# Swaps in a minibinder against a Mut7-C RNase domain protein

The target was a Mut7-C RNase domain-containing protein from an unclassified Candidatus Omnitrophota bacterium, and the sequence used may be a single domain of it. The site comprised a helical stretch, its flanking residues and a neighbouring loop. All structures and binding outcomes here came from computer prediction, and none was measured in an experiment.

Target sequence: MKFILTRELGRLAKWLRILGYDTIYCDKDDRSRLVIVSLRDERVILTRNAGMSRFTGIRMVLIKEDSVEKQLEQIIKELGLEISGDKTFSRCVDCNEPLMTLSRDKAKDKVPPYVFRTQNEFKTCSACAKIFWQGSHSQLVKKFLRRIDTEKAGV

Starting binder, 65 residues: PSREEVERKIQEIKMMIKYAETLADFKNILRKLLKLREEAEGYPDLKEHAEFLIDVVETHIKEMQ

Predicted complex (target, then binder):
Amino acid sequence: MKFILTRELGRLAKWLRILGYDTIYCDKDDRSRLVIVSLRDERVILTRNAGMSRFTGIRMVLIKEDSVEKQLEQIIKELGLEISGDKTFSRCVDCNEPLMTLSRDKAKDKVPPYVFRTQNEFKTCSACAKIFWQGSHSQLVKKFLRRIDTEKAGV
Amino acid sequence: PSREEVERKIQEIKMMIKYAETLADFKNILRKLLKLREEAEGYPDLKEHAEFLIDVVETHIKEMQ
């Protein structure tokens, strides 16, 4: 499943990319481009703009929640979205490109020393050359997944 | 035309938008949308859908020029 988001959803776009979803973020108000890209790529539109939700055949979710955590919970429930550890750490949060594996040797002098000592796996983005590791991002994802599981079990 | 025929034409136009690349492609789509809006006069919701797509396509054509 692929997404395209309006400008007010920038944090949500980053989180969807962390979770491994192909996500276009529109940082400018360009409704026509957003609709055309959505049709071309078969992307679900995520927006807080209620005016777009009335038309049959445009797949969109009207985001009602203010916090990114609740926004993710809304999307997971409404779209039946799969959250999997296998998909996390697979996509550049900034460029939306798939990450490529970087050998530990090639990461040695390119990351902080404590990160090099504590992390086993490194990845890089071919577009921006940033180096990523699963450490703190993995902990935030695990924390979020535990909250979702607890809320489903409690209700 | 029947409601079903207008609905089918809306879906056909969405498919045309999906594969459109050139200014000429979008101008052709706009001509079909303007005709479809007339055919949808008896179905206010479908007419509104066609007008939405007209606005999207017209704006995109302006941006390409």
């Amino acid at each position: 499943m692929k997404f395209i988001l309006t400008r007010e959803l920038g944090r949500l776009a980053k989180w969807l990319r962390i979770l491994g979803y192909d996500t276009i973020y529109c940082d400018k108000d360009d409704r026509s481009r957003l609709v055309i890209v959505s049709l071309r790529d078969e992307r679900v539109i995520l927006t807080r703009n209620a005016g777009m939700s009335r038309f049959t055949g445009i797949r969109m979710v009207l985001i009602k929640e203010d916090s990114v955590e609740k926004q993710l919970e809304q999307i997971i429930k409404e779209l039946g979205l799969e959250i999997s550890g296998d998909k996390t750490f697979s996509r550049c949060v900034d460029c939306n490109e798939p990450l490529m594996t970087l050998s530990r040797d090639k990461a040695k002098d390119k990351v902080p020393p404590y990160v090099f000592r504590t992390q086993n796996e490194f990845k890089t983005c071919s577009a921006c050359a940033k180096i990523f590791w699963q450490g703190s991002h993995s902990q935030l994802v695990k924390k979020f997944l535990r909250r979702i599981d607890t809320e489903k079990a409690g209700v | 035309p029947s409601r079903e025929e207008v609905e089918r034409k809306i879906q056909e136009i969405k498919m045309m938008i999906k594969y459109a690349e050139t200014l000429a492609d979008f101008k052709n789509i706009l001509r079909k949308l303007l005709k479809l809006r007339e055919e949808a006069e008896g179905y206010p919701d479908l007419k509104e859908h066609a007008e939405f797509l007209i606005d999207v396509v017209e704006t995109h054509i302006k941006e390409m020029q």

The target's helix presented V35, I36 and L39 among the polar R31, S32 and R40, with D30 and E42 at either end. The loop ran through target M52, R54, F55, T56, G57 and I58. The binder approached mainly with helices 1 and 3. A script chose the swaps, all in the binder, and each variant was compared with the baseline, meaning the best design up to that point.

## F52R

Binder F52, in helix 3, lay against target V35, F55 and I58. With arginine there, the design was far less likely to bind, by the model, and no reliable placement emerged. A charged side chain probably could not replace an aromatic ring among these nonpolar groups, where it would lose water without gaining a charged partner.

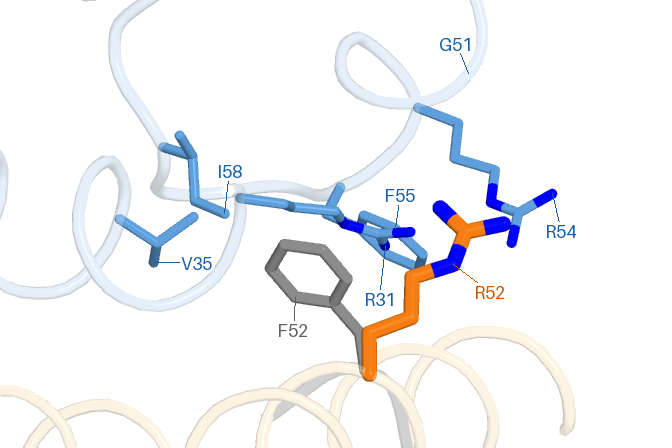
F52R, overlaid on the earlier pose near target V35, F55 and I58, with the old side chain gray, the new one orange and target residues blue. Each close-up shows one of several predicted models, with close polar atoms joined by dashes; a bond that most other predictions lack is treated as absent in the text.

## K18A and E63P

In helix 1, binder K18 leaned on target R40 and formed a salt bridge with target E42. In helix 3, binder E63 sat near the like-charged target D30. The two swaps together were predicted to be tolerated. A18 made a backbone hydrogen bond to target R40, and P63 had no lasting contact. Either the salt bridge mattered little, or relief of the repulsion offset its loss.

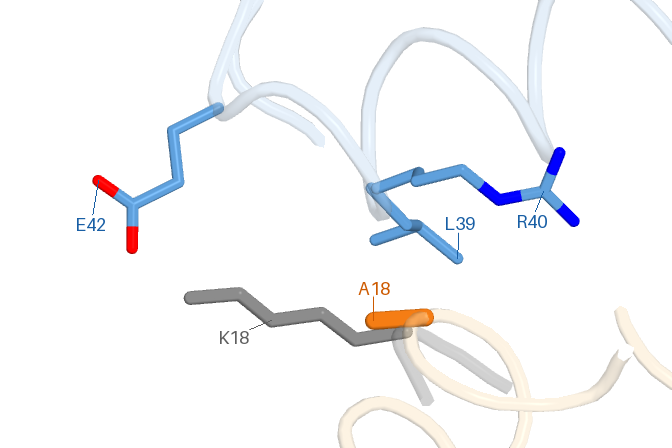
K18A beside target L39, R40 and E42.

## V56T and T59L

Binder V56 rested on target S32, V35 and I36, while T59, a turn further along helix 3, rested on target S32. The modelled interface deteriorated, and the binder's position became uncertain. Threonine may have brought a hydroxyl into a nonpolar spot, or leucine may have crowded the serine, but neither swap was tested alone.

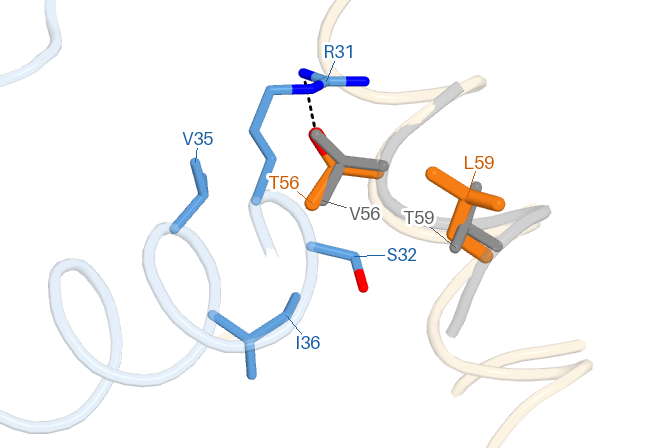
V56T and T59L near target R31, S32, V35 and I36.

## H49L

Binder H49, in helix 3, only grazed target F55. The leucine variant was predicted to bind better and became the baseline. L49 settled against target I58, suggesting that a more hydrophobic side chain suited this nonpolar part of the loop.

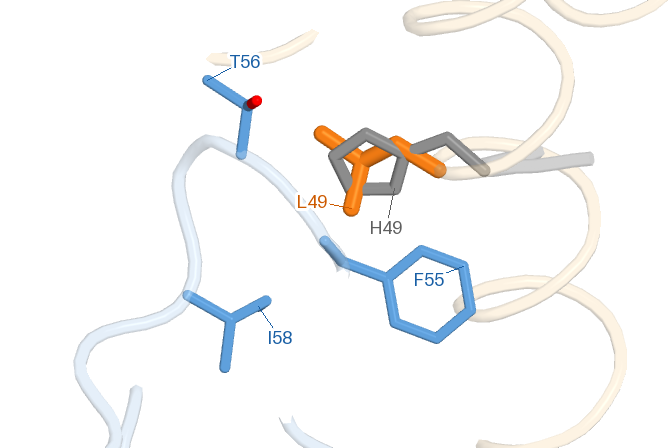
H49L beside target F55, T56 and I58.

## E4R

Binder E4, early in helix 1, had no persistent contact with the target. Reversing its charge left predicted binding about the same, and the baseline stood. R4 made no contact either, so the position was probably too remote to matter.

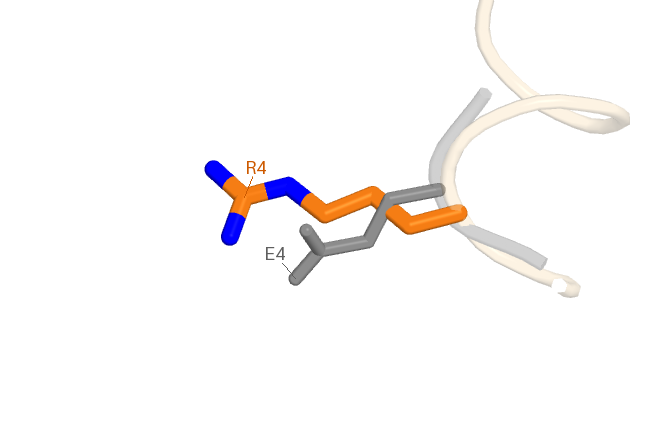
E4R, with no target residue near enough to draw.

## L53I

Binder L53, in helix 3, brushed target L39. Isoleucine was predicted to be severely damaging. I53 had no steady contact with the target, but losing so light a touch hardly explained the result. Isoleucine branches close to the backbone and suits helices less well than leucine, so it may have disturbed the binder's own packing.

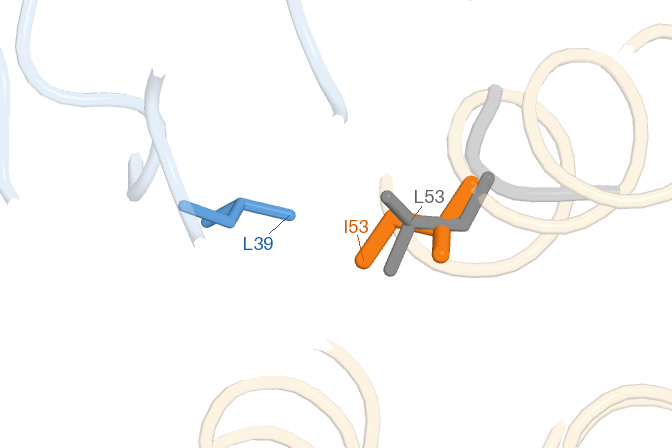
L53I near target L39.

## R31E

The binder's R31, in helix 2, made no regular contact with the target. The modelled interface held level with glutamate, and the swap was not kept. Binder E31 also stayed clear of the target. Elsewhere, binder E63 gained a hydrogen bond to target S32 without evident benefit.

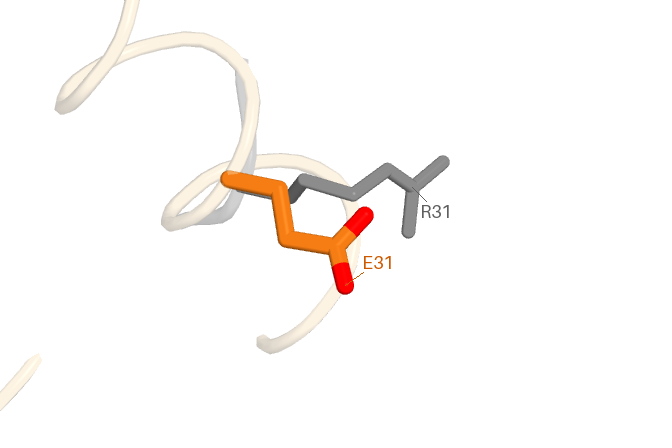
Binder R31E, with no target residue within drawing range.

## K14L

Binder K14, in helix 1, lay on target L39 and hydrogen-bonded to the backbone of target G57. Leucine was predicted to be advantageous, and it joined L49 in the baseline.

L14 packed against both target L39 and G57. Binder K18 now reached target L39 too, and binder V56 gained a backbone hydrogen bond to target S32, while binder I17 lost touch with target I36. Nonpolar packing here was probably worth more than lysine's hydrogen bond, which came with the cost of holding a charge beside a hydrophobic surface.

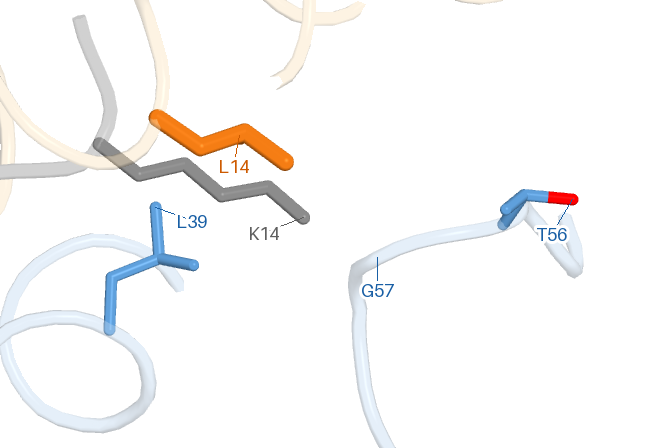
K14L beside target L39, T56 and G57.

## E48I and F52L

In this baseline, binder E48 rested on target F55, and binder F52 touched target R31, V35, F55 and I58. After these two helix 3 swaps, the design was predicted to bind much worse. I48 had no stable contact, and L52 kept target R31 and F55 but lost V35 and I58. Leucine may have been too small to span the patch as the ring had, although I48 could have shared the blame.

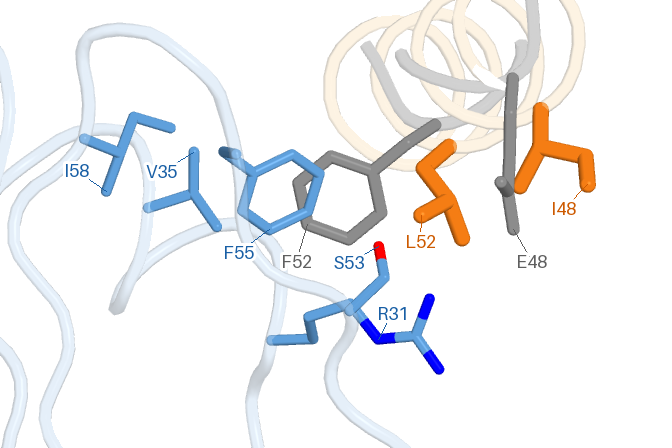
E48I and F52L near target R31, V35, F55 and I58.

## Q11E and A20V

Binder Q11, in helix 1, lightly touched target T56 and G57. Binder A20, in the following loop, made a backbone hydrogen bond to target R40. The pair left the design less likely to bind, by the model. E11 drew away from the target, and V20 only skimmed target R40. Glutamate may have been a poor partner for the target's backbone carbonyls, or valine may have shifted the binder's loop; the two effects could not be separated.

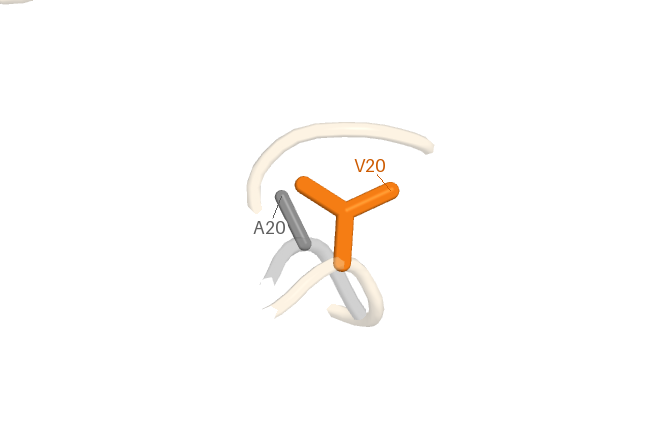
A20V, with no target residue close enough to appear.

## H60Q

Binder H60, in helix 3, lay against target I36. Glutamine was predicted to be tolerated, with no advantage that would displace the baseline. Q60 kept the contact, and binder F52 additionally touched target M52. This edge of the interface apparently did not require a ring.

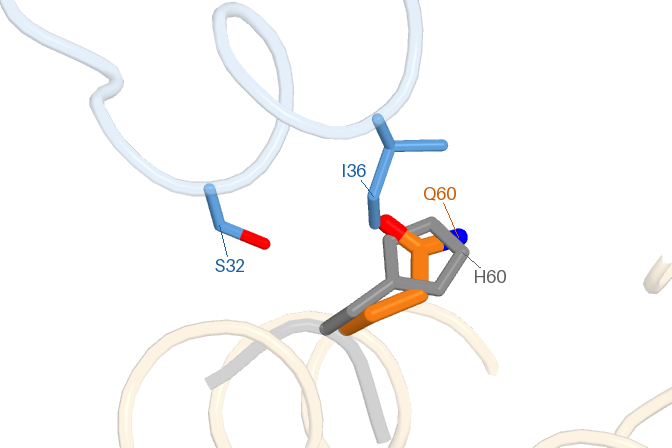
H60Q beside target S32 and I36.

## N28S

Binder N28, in helix 2, did not engage the target. Serine made no appreciable difference to predicted binding and was not retained. S28 likewise made no contact, as might be expected for a mild polar swap outside the interface.

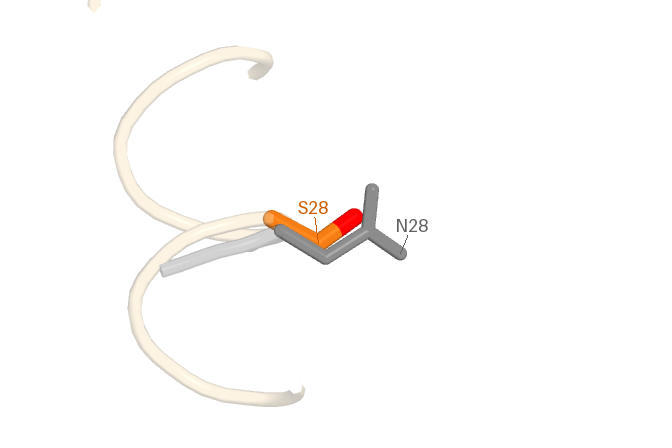
N28S, with no target residue nearby to draw.

## K18Y

Binder K18 by now lay along target L39, R40 and E42, still forming its salt bridge with E42. With tyrosine, the modelled interface deteriorated sharply, and no dependable pose remained. Alanine had been tolerated here alongside E63P in an earlier background, so the lost salt bridge was unlikely to be the whole cause. The bulky, rigid ring may not have fitted where flexible lysine did.

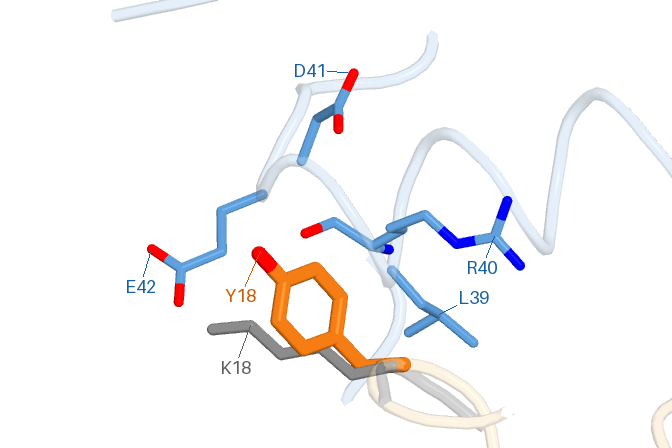
K18Y, overlaid on the earlier pose near target L39, R40, D41 and E42.

## D45N

Binder D45, in helix 3, had no sustained contact with the target. The asparagine variant was about as likely to bind, by the model, and the baseline was unchanged. N45 found no partner either, suggesting that this charge contributed little.

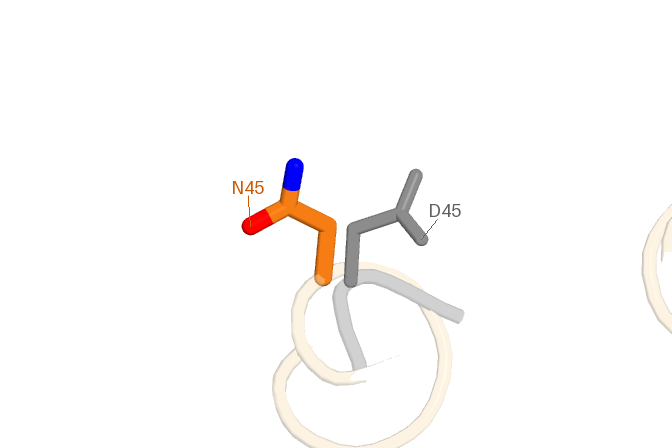
D45N, with no target residue close enough to show.

## L49Y and E63R

Binder L49 now rested on target F55, and binder E63 remained near the negative charge of target D30. The modelled interface improved, and both swaps entered the baseline.

Y49 packed against target F55, T56 and I58 and hydrogen-bonded to the T56 backbone. R63 replaced the repulsion with a salt bridge to target D30. Binder Q11 also gained a hydrogen bond to the target T56 backbone, while binder F52 exchanged target I58 for M52. Tyrosine plausibly suited the loop by combining a broad ring with a hydrogen-bonding tip, but this variant alone could not apportion the gain.

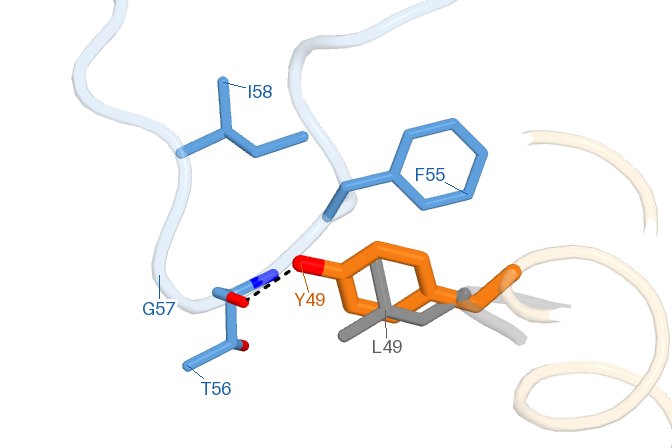
L49Y beside target F55, T56, G57 and I58.

## R63H

Binder R63, near the end of helix 3, formed the salt bridge with target D30. Histidine was predicted to bind about equally well, and arginine stayed. H63 made only glancing contact with target D30, implying that the bridge added little.

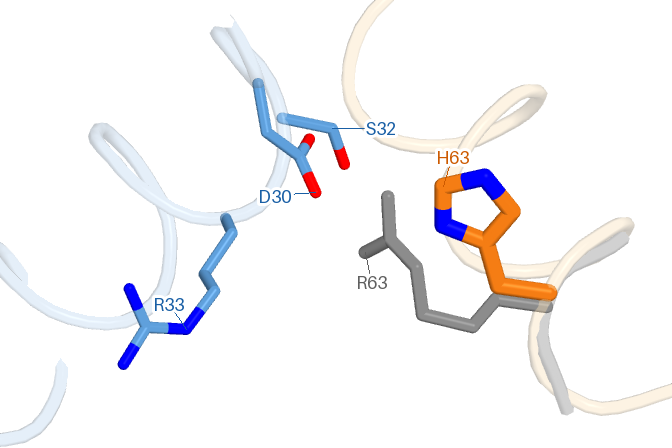
R63H near target D30, S32 and R33.

## R63N

This swap again replaced the binder arginine paired with target D30. The modelled interface was essentially unaffected, so the baseline held. N63 scarcely reached target D30, and binder H60 gained a backbone hydrogen bond to target S32. With both replacements tolerated, the earlier gain probably owed more to Y49 than to the salt bridge, although removing E63's negative charge may have helped.

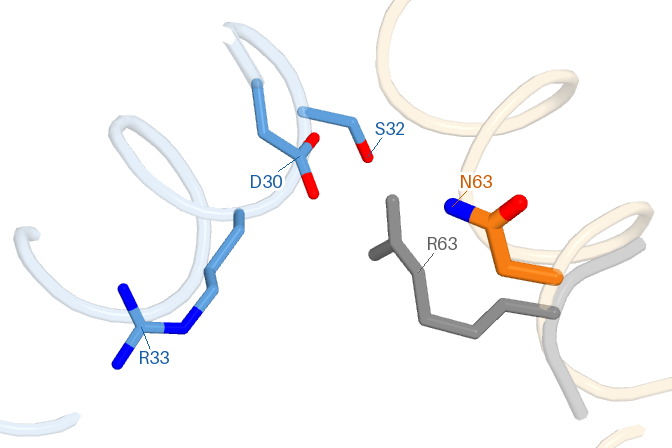
R63N near target D30, S32 and R33.

## E48A

Binder E48, in helix 3, formed a salt bridge with target R54 in this baseline. Alanine was predicted to be neutral and was not adopted. A48 lost the bridge and just brushed target F55. The glutamate thus seemed dispensable, which pointed toward F52L in the earlier double swap, without ruling out a specific problem with I48.

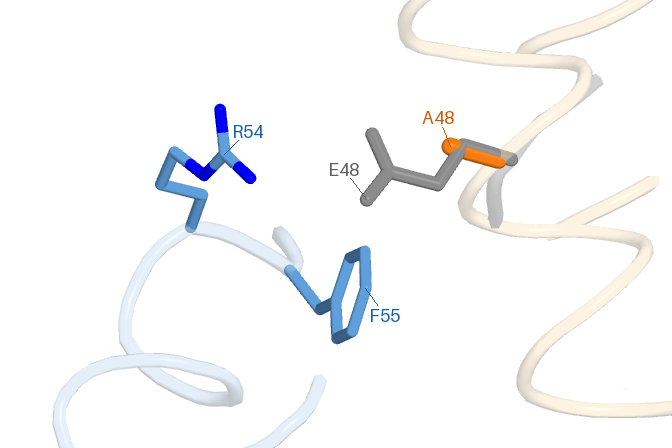
E48A beside target R54 and F55.

## The final design

The best design carried K14L, H49Y and E63R relative to the start. It was predicted to bind far better than the starting binder, and its interface was modelled with confidence.

Final sequence: PSREEVERKIQEILMMIKYAETLADFKNILRKLLKLREEAEGYPDLKEYAEFLIDVVETHIKRMQ

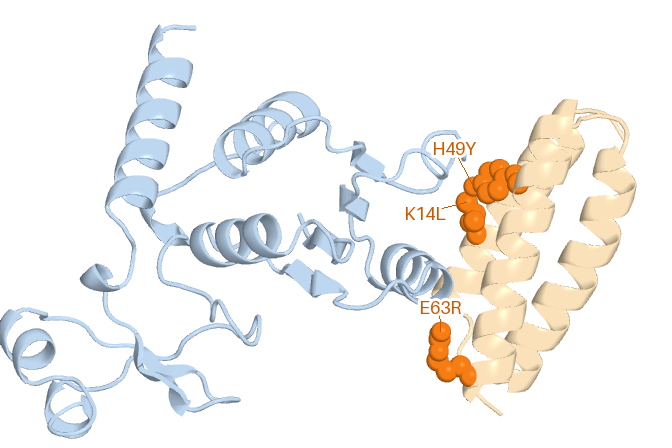
The final complex, with the target pale blue, the binder pale orange and the side chains that differ from the start as orange spheres.

## What the predictions favored for this target

The predictions favored a largely nonpolar centre spanning the target's helix and loop. Binder position 14 preferred leucine to lysine against target L39 and G57. Position 52 did best with phenylalanine, finally seated among target R31, V35, M52 and F55. Position 49 favored a side chain able to pack on the loop, and the best design used tyrosine, which joined binder Q11 in hydrogen-bonding to the target T56 backbone. Binder I17, V56, T59 and H60 covered the target's helix, with glutamine acceptable at 60.

Peripheral charges seemed to matter less. Binder K18, E48 and R63 paired with target E42, R54 and D30, respectively, yet each could be replaced in some variant without predicted loss. The salt bridge between binder D55 and target R31 went untested, and swaps at binder positions 4, 28, 31 and 45 made little difference.

The predictions argued against arginine at binder position 52, tyrosine at 18 and isoleucine at 53, even though L53 hardly met the target. They also disfavored the pairs V56T with T59L, E48I with F52L, and Q11E with A20V, whose individual effects remained unresolved.